# Mutating a nanobody against 7-cyano-7-deazaguanine reductase

The target is 7-cyano-7-deazaguanine reductase from Vulcanisaeta: MIKSIVAKPVDRVELETGFTAICPIDGSVDNYSLRIMYRPRCSSDECTYVELSSLREFLDSFRNKAVYHEDVLNEIMNEIIEAANPSELTIILISEYKGIKYVIERKLNMPDY

The starting nanobody, numbered sequentially rather than by an antibody scheme: DVQLVESGGGLVQAGGSLRLSCAASGFTFSKHNMYWGRQAPGKGREWVSDINRKGDRTYYASSVKGRFTISRDNAKNTLYLQMNNLKPEDTALYYCVKFVRDGDDYRPVWGQGTQVTVSS

A model of the two together, with the target as the first chain:
Amino acid sequence: MIKSIVAKPVDRVELETGFTAICPIDGSVDNYSLRIMYRPRCSSDECTYVELSSLREFLDSFRNKAVYHEDVLNEIMNEIIEAANPSELTIILISEYKGIKYVIERKLNMPDY
Amino acid sequence: DVQLVESGGGLVQAGGSLRLSCAASGFTFSKHNMYWGRQAPGKGREWVSDINRKGDRTYYASSVKGRFTISRDNAKNTLYLQMNNLKPEDTALYYCVKFVRDGDDYRPVWGQGTQVTVSS
């Protein structure tokens, strides 16, 4: 479970990292590059941010899990939303399968009520 | 299926207090941020307050800050809104909200709501 921290405001956060998982089709190792960009949710002069150690642990938990590319992207996105409730969030996931490069992206802006 | 059942509304005089409850089922309550919204007669829905899944970060609309307190009990799968120093402009249908993923969409789910009426 990704945790959060509270700190002074910044306009935008960008995180770049990687992790591995198992291809459900043939059991091979999928190597993912991951880019997370978000606008933090703020109250007064404090904002909520993704706690990096718990993010690392969460991503490493995919090692030896069989997951499809689209499913893992959505799991990561949902966990970040619940951890930090960002006002804007973009996640880009990059991988390669048998010479085919996958670049998939999800965006979230908080919807109007 | 997500189900949210609000209770605790009623008629109260200005300056009074009410405590709203929302019983949640059909999902793992402790893994999700939760929200209160309201709809006054003839107006659109408006955000009132929200709370993170741990319950240690809370946010309020400026019109209710200092008077309303959001809380949650993850052991009881229940969301609360303590409303103090109520004003006639707080008269509205109050509902709790959870956001869900429906395909590519991220959208609210809410219950039927509980009516709060504040008399002068």

All structures and binding outcomes here are computed predictions, not laboratory measurements.

1. Q: Does D104Y hurt or help binding? A: It helps predicted binding greatly and becomes the running best. Asp104, in the binder's CDR3 loop, only grazes target Arg106. Tyr104 rests against target Glu70 and hydrogen-bonds to Arg106 through its backbone. Replacing a negative charge with a ring plausibly suits this acidic neighbor. Elsewhere, binder Tyr35 and Trp47 gain contact with target Pro111, and binder Ser49 bonds to target Tyr113.

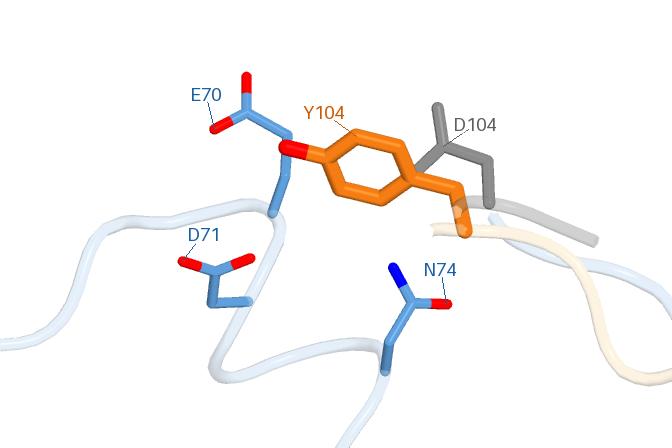
D104Y near target Glu70, Asp71 and Asn74, with the old binder laid onto the new pose (old side chain gray, new orange, target blue). These views use one predicted model apiece and draw its polar contacts as dashes; the discussion ignores those that don't recur across predictions.

2. Q: How would N33T change engagement with the target? A: It sharply weakens predicted engagement. Binder Asn33, in CDR1, hydrogen-bonds to the backbone of target Ile81 and Glu82 at the end of a helix. The threonine design has no reliable bound pose, perhaps because its short, branched side chain cannot reproduce those bonds.

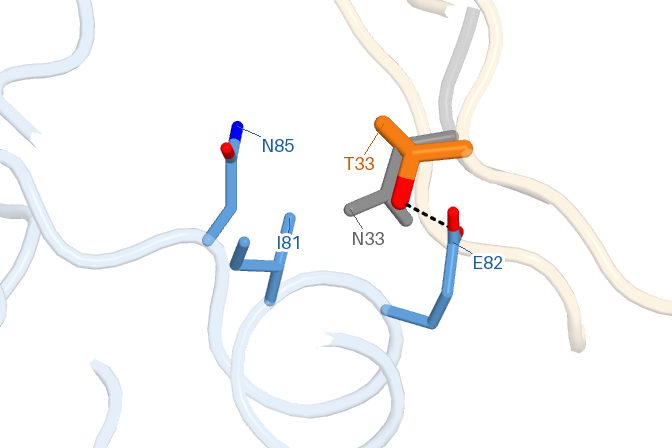
N33T beside target Ile81, Glu82 and Asn85.

3. Q: Is the N33R design worse at binding than the running best? A: Yes, it is predicted to be far worse. Arginine might seem a natural partner for target Glu82, but no convincing complex emerges. It may be too long for a spot where asparagine sits close against the target's backbone.

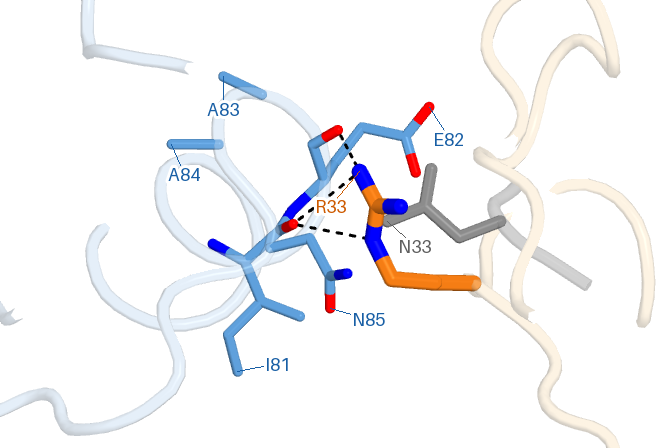
N33R with target residues Ile81 through Asn85.

4. Q: Would dropping R101Q from the panel mean missing a better binder? A: No, predicted binding declines. Arg101, in the binder's CDR3, forms a salt bridge with target Asp71 and leans on Asn74. Neutral, shorter glutamine loses the bridge and only skims target Asn74, Met77, Asn78 and Arg106, apparently offering little in exchange.

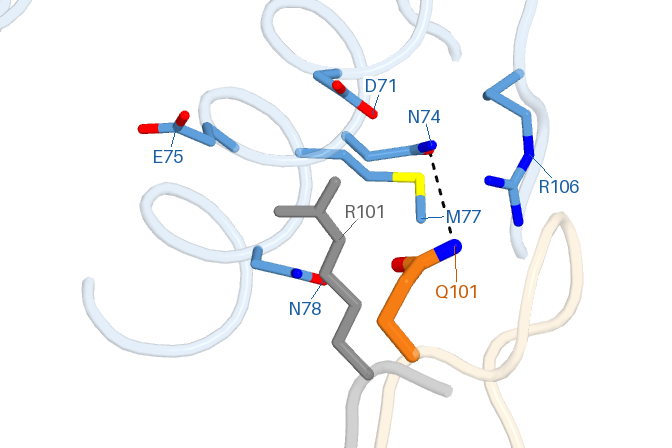
R101Q among target Asp71, Asn74, Met77, Asn78 and Arg106.

5. Q: Would you expect R57V to loosen the binder's hold? A: Yes, the modelled hold loosens greatly. Both side chains at this CDR2 position touch target Val6, so the local contacts do not explain the drop. Farther away, binder Lys31 loses target Met1, and binder Tyr35 and Trp47 lose target Pro111, which suggests a shift in how the binder sits.

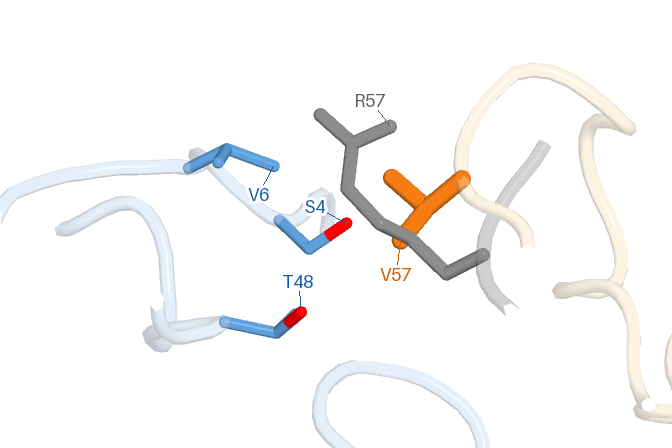
R57V next to target Ser4, Val6 and Thr48.

6. Q: Does D105A help binding or hurt it? A: It hurts badly in the prediction, leaving no dependable pose. Binder Asp105, in CDR3, only brushes target Arg106, too little contact to account for the loss. Its negative charge may attract that arginine from a distance, or its side chain may help shape the loop.

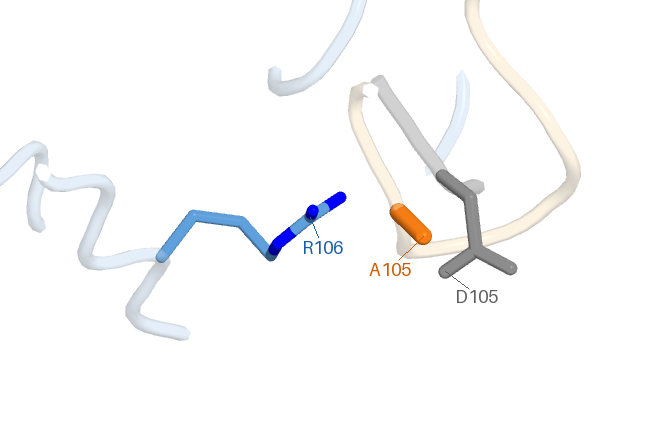
D105A and target Arg106.

7. Q: What would Y35R do to engagement? A: It weakens computed engagement severely. Binder Tyr35, in CDR1, hydrogen-bonds to target Asn85 and lies against Pro111. The arginine design cannot be placed with confidence. Losing a flat ring against proline could be costly, as could adding positive charge near target Arg41.

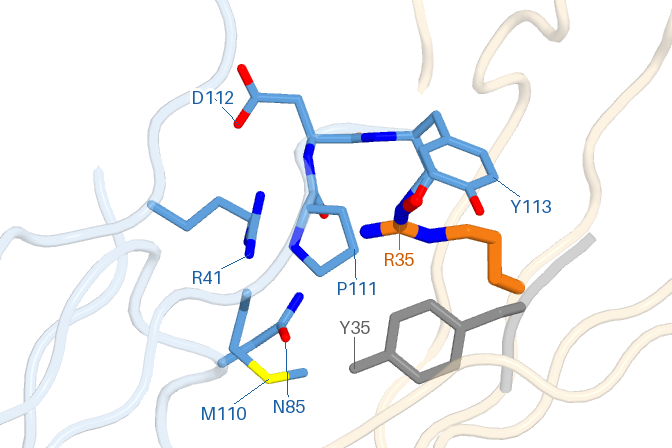
Y35R among target Arg41, Asn85, Pro111 and Tyr113.

8. Q: Does the F99I design bind worse than the running best? A: Yes, far worse by prediction. Isoleucine at this CDR3 position still meets target Met110 and Pro111, as phenylalanine does, but binder Tyr106 loses its hydrogen bond to target Glu82. Being hydrophobic seems insufficient here: the ring's size and shape may also support neighboring contacts.

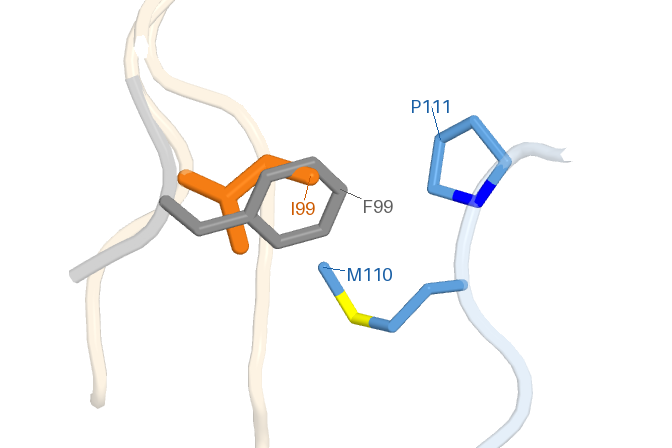
F99I beside target Met110 and Pro111.

9. Q: If we set Y104Q aside, do we miss a better binder? A: No, predicted binding falls steeply. Glutamine keeps the backbone hydrogen bond to target Arg106 but gives up the packing against Glu70. The contacts that binder Tyr35, Trp47 and Ser49 gained with D104Y also disappear. The backbone bond alone appears unable to preserve the benefit.

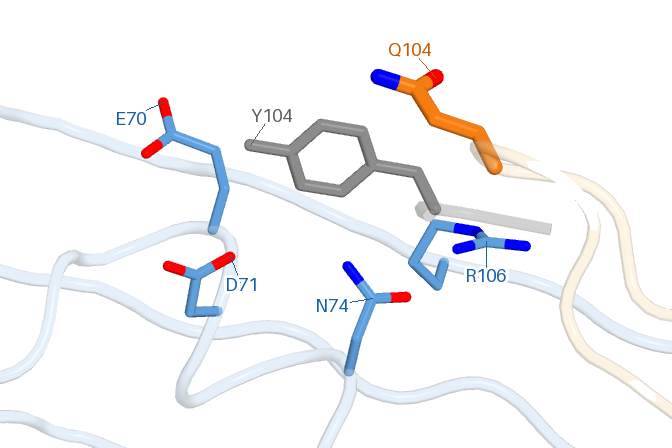
Y104Q with target Glu70, Asp71, Asn74 and Arg106.

10. Q: Should we expect N33K to loosen the hold? A: Yes, the predicted hold is much looser, with no trustworthy pose. Lysine lacks the compact amide with which binder Asn33 meets the backbone of target Ile81 and Glu82. As with arginine, a long, positive side chain seems a poor substitute, even beside a glutamate.

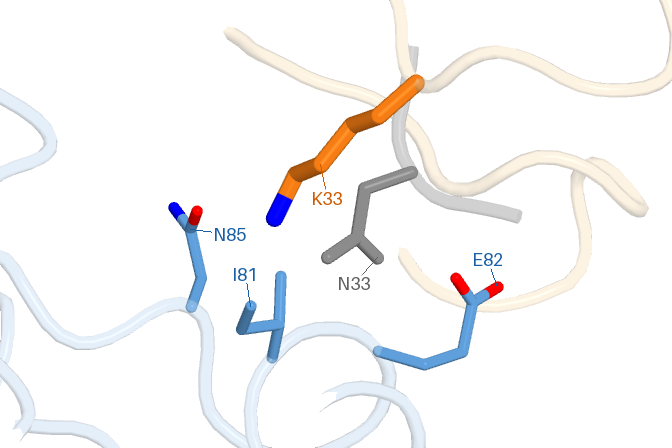
N33K near target Ile81, Glu82 and Asn85.

11. Q: Is Y104R a help or a hindrance to binding? A: It is a large hindrance to predicted binding. Arginine could in principle pair with target Glu70, where binder Tyr104 rests, yet no reliable complex results. Target Arg106 is also close, so repulsion is one possible cause.

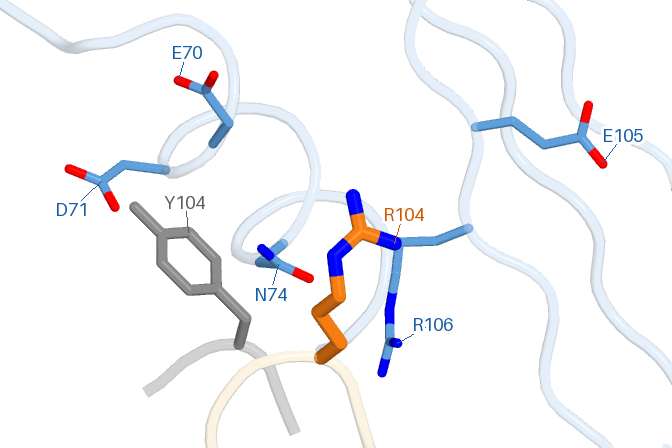
Y104R laid onto the earlier design's pose, near target Glu70, Asp71, Glu105 and Arg106.

12. Q: How would R101K alter engagement? A: It greatly weakens modelled engagement, and the binder's placement becomes uncertain. Lysine keeps the positive charge but lacks arginine's broad, flat tip. The contacts of binder Arg101 with target Asp71 and Asn74 therefore seem to depend on more than charge.

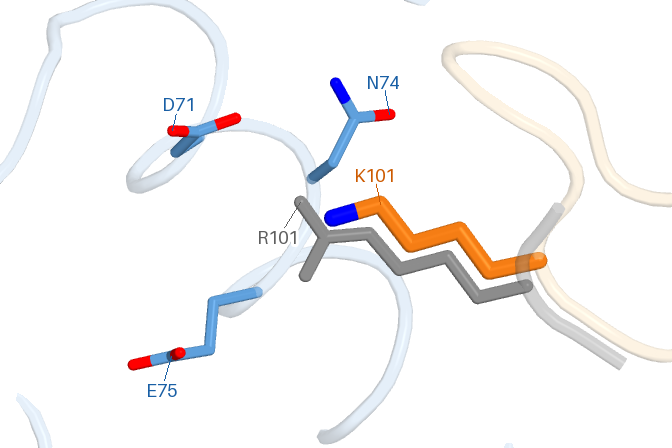
R101K beside target Asp71, Asn74 and Glu75.

13. Q: Is the R101F design a worse binder than the running best? A: No, it is predicted to be far better, and R101F joins D104Y in the running best. Phenylalanine gives up the salt bridge to target Asp71, keeps contact with Asn74 and adds Met77. Binder Asp105 also gains a salt bridge to target Arg106. A flat, nonpolar ring probably fits this helix face better than flexible glutamine or lysine, and sheds arginine's positive charge near Arg106.

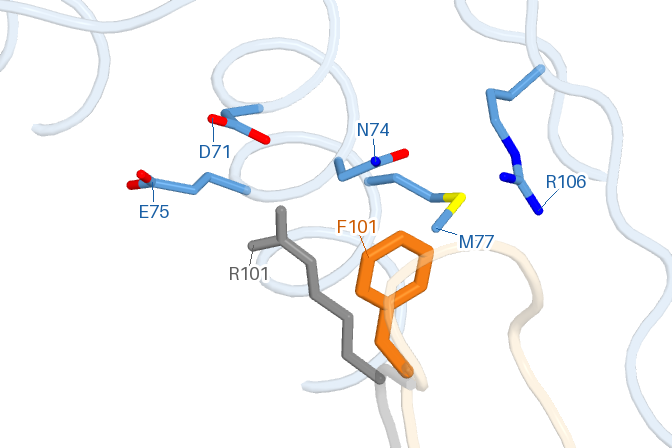
R101F among target Asp71, Asn74, Met77 and Arg106.

14. Q: Would leaving out Y104V cost us a better binder? A: No, predicted binding is about the same, so Tyr104 stays. With Phe101 in the binder, Tyr104 no longer lies against target Glu70, and valine preserves its backbone bond to target Arg106. The ring may matter less now, although valine was never tried in the background used for glutamine and arginine.

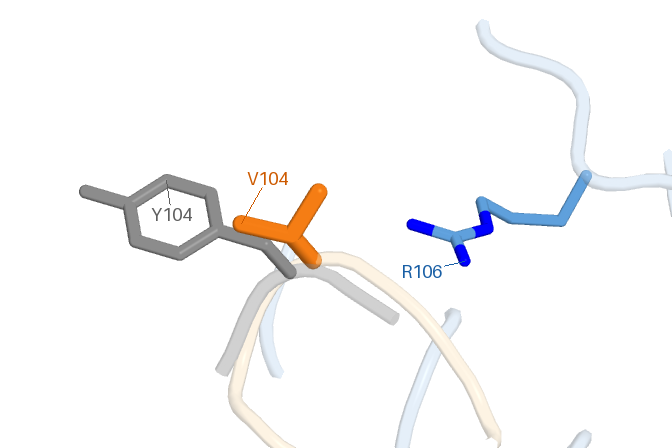
Y104V and target Arg106.

15. Q: Is N33L likely to loosen the binder's grip? A: Yes, the computed grip loosens. Leucine nestles against target Ile81, Glu82 and Asn85 and keeps its own backbone bond to Glu82, but cannot make asparagine's side-chain hydrogen bonds. The bridge from binder Asp105 to target Arg106 also goes. Leucine's resemblance to asparagine in shape may let it fit without replacing the polar chemistry.

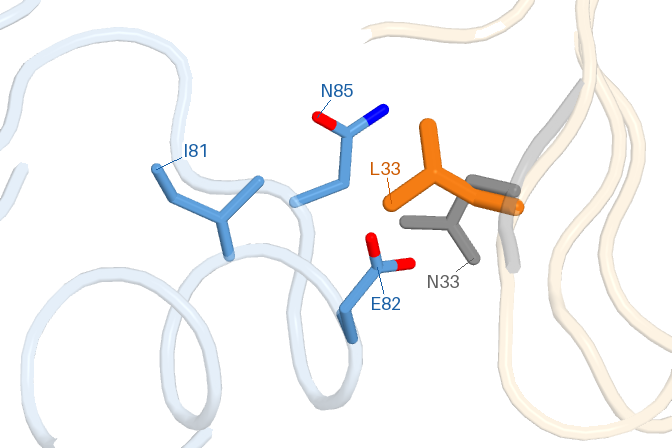
N33L with target Ile81, Glu82 and Asn85.

16. Q: Does Y106F hurt or help? A: Neither: predicted binding is comparable, and Tyr106 stays. Either ring at this CDR3 position covers target Ile81, Leu108 and Met110. Removing the hydroxyl costs a hydrogen bond to target Glu82, and binder Asn33 loses its side-chain bond to that residue too. Hydrophobic packing appears to be this position's main contribution.

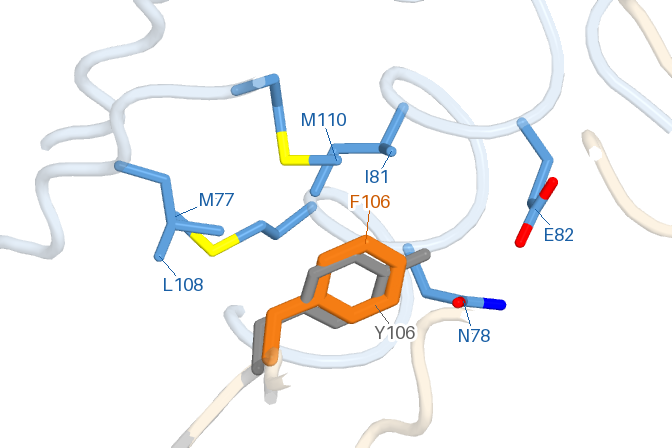
Y106F among target Ile81, Glu82, Leu108 and Met110.

17. Q: How would D50G affect engagement? A: It weakens predicted engagement by a wide margin. Binder Asp50, in CDR2, forms a salt bridge with target Arg41, hydrogen-bonds to Asn85 and Tyr113, and presses against Tyr113. Glycine has no side chain and keeps no stable contact. A new salt bridge from binder Arg53 to target Glu79 apparently cannot make up for that network.

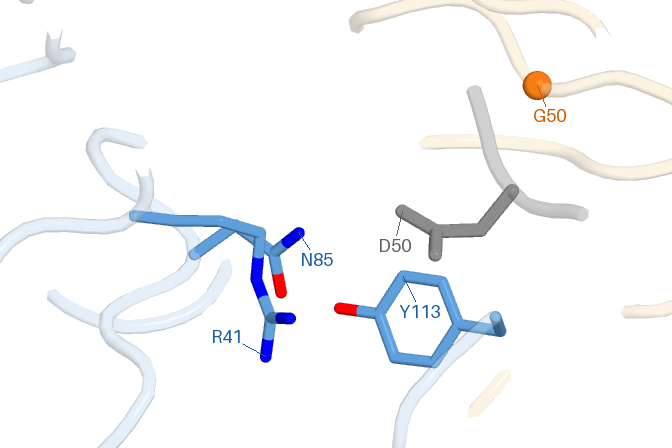
D50G beside target Arg41, Asn85 and Tyr113.

The best design overall is D104Y/R101F, which has a confidently modelled interface and is predicted to bind far better than the start: DVQLVESGGGLVQAGGSLRLSCAASGFTFSKHNMYWGRQAPGKGREWVSDINRKGDRTYYASSVKGRFTISRDNAKNTLYLQMNNLKPEDTALYYCVKFVFDGYDYRPVWGQGTQVTVSS

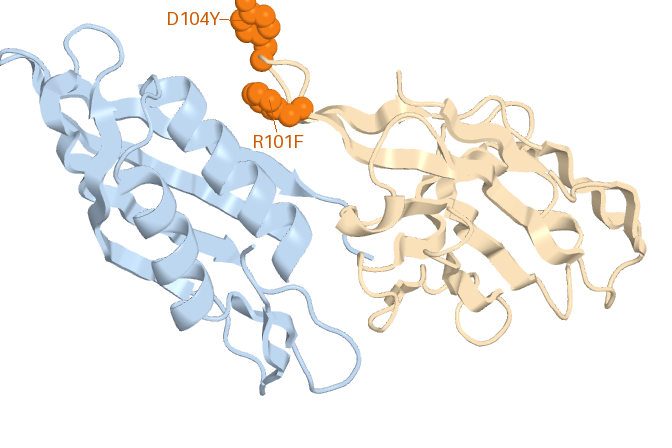
The final complex, with the target pale blue, the binder pale orange and the D104Y/R101F side chains as orange spheres.

What does this target want from a binder? The predictions favor an aromatic CDR3, with Phe101 against target Asn74 and Met77, Phe99 against target Met110 and Pro111, and tyrosine or phenylalanine at binder position 106 over target Ile81, Leu108 and Met110. Binder position 104 does well with tyrosine, and about equally with valine once Phe101 is present.

Around those rings, the predictions favor specific polar partners. Binder Asn33 meets the end of the target helix at Ile81 and Glu82, binder Tyr35 spans target Asn85 and Pro111, and binder Asp50 and Asp105 pair with target Arg41 and Arg106, respectively. Binder Arg57 is preferred to valine, for reasons that remain unclear.

The predictions argue against stripping away either aspartate, trading Phe99 for isoleucine, or replacing Asn33 with any of the residues tried. They also discourage choosing a positive side chain just because the target has acidic residues nearby: every arginine or lysine introduced, at binder positions 33, 35, 101 and 104, is predicted to bind far worse.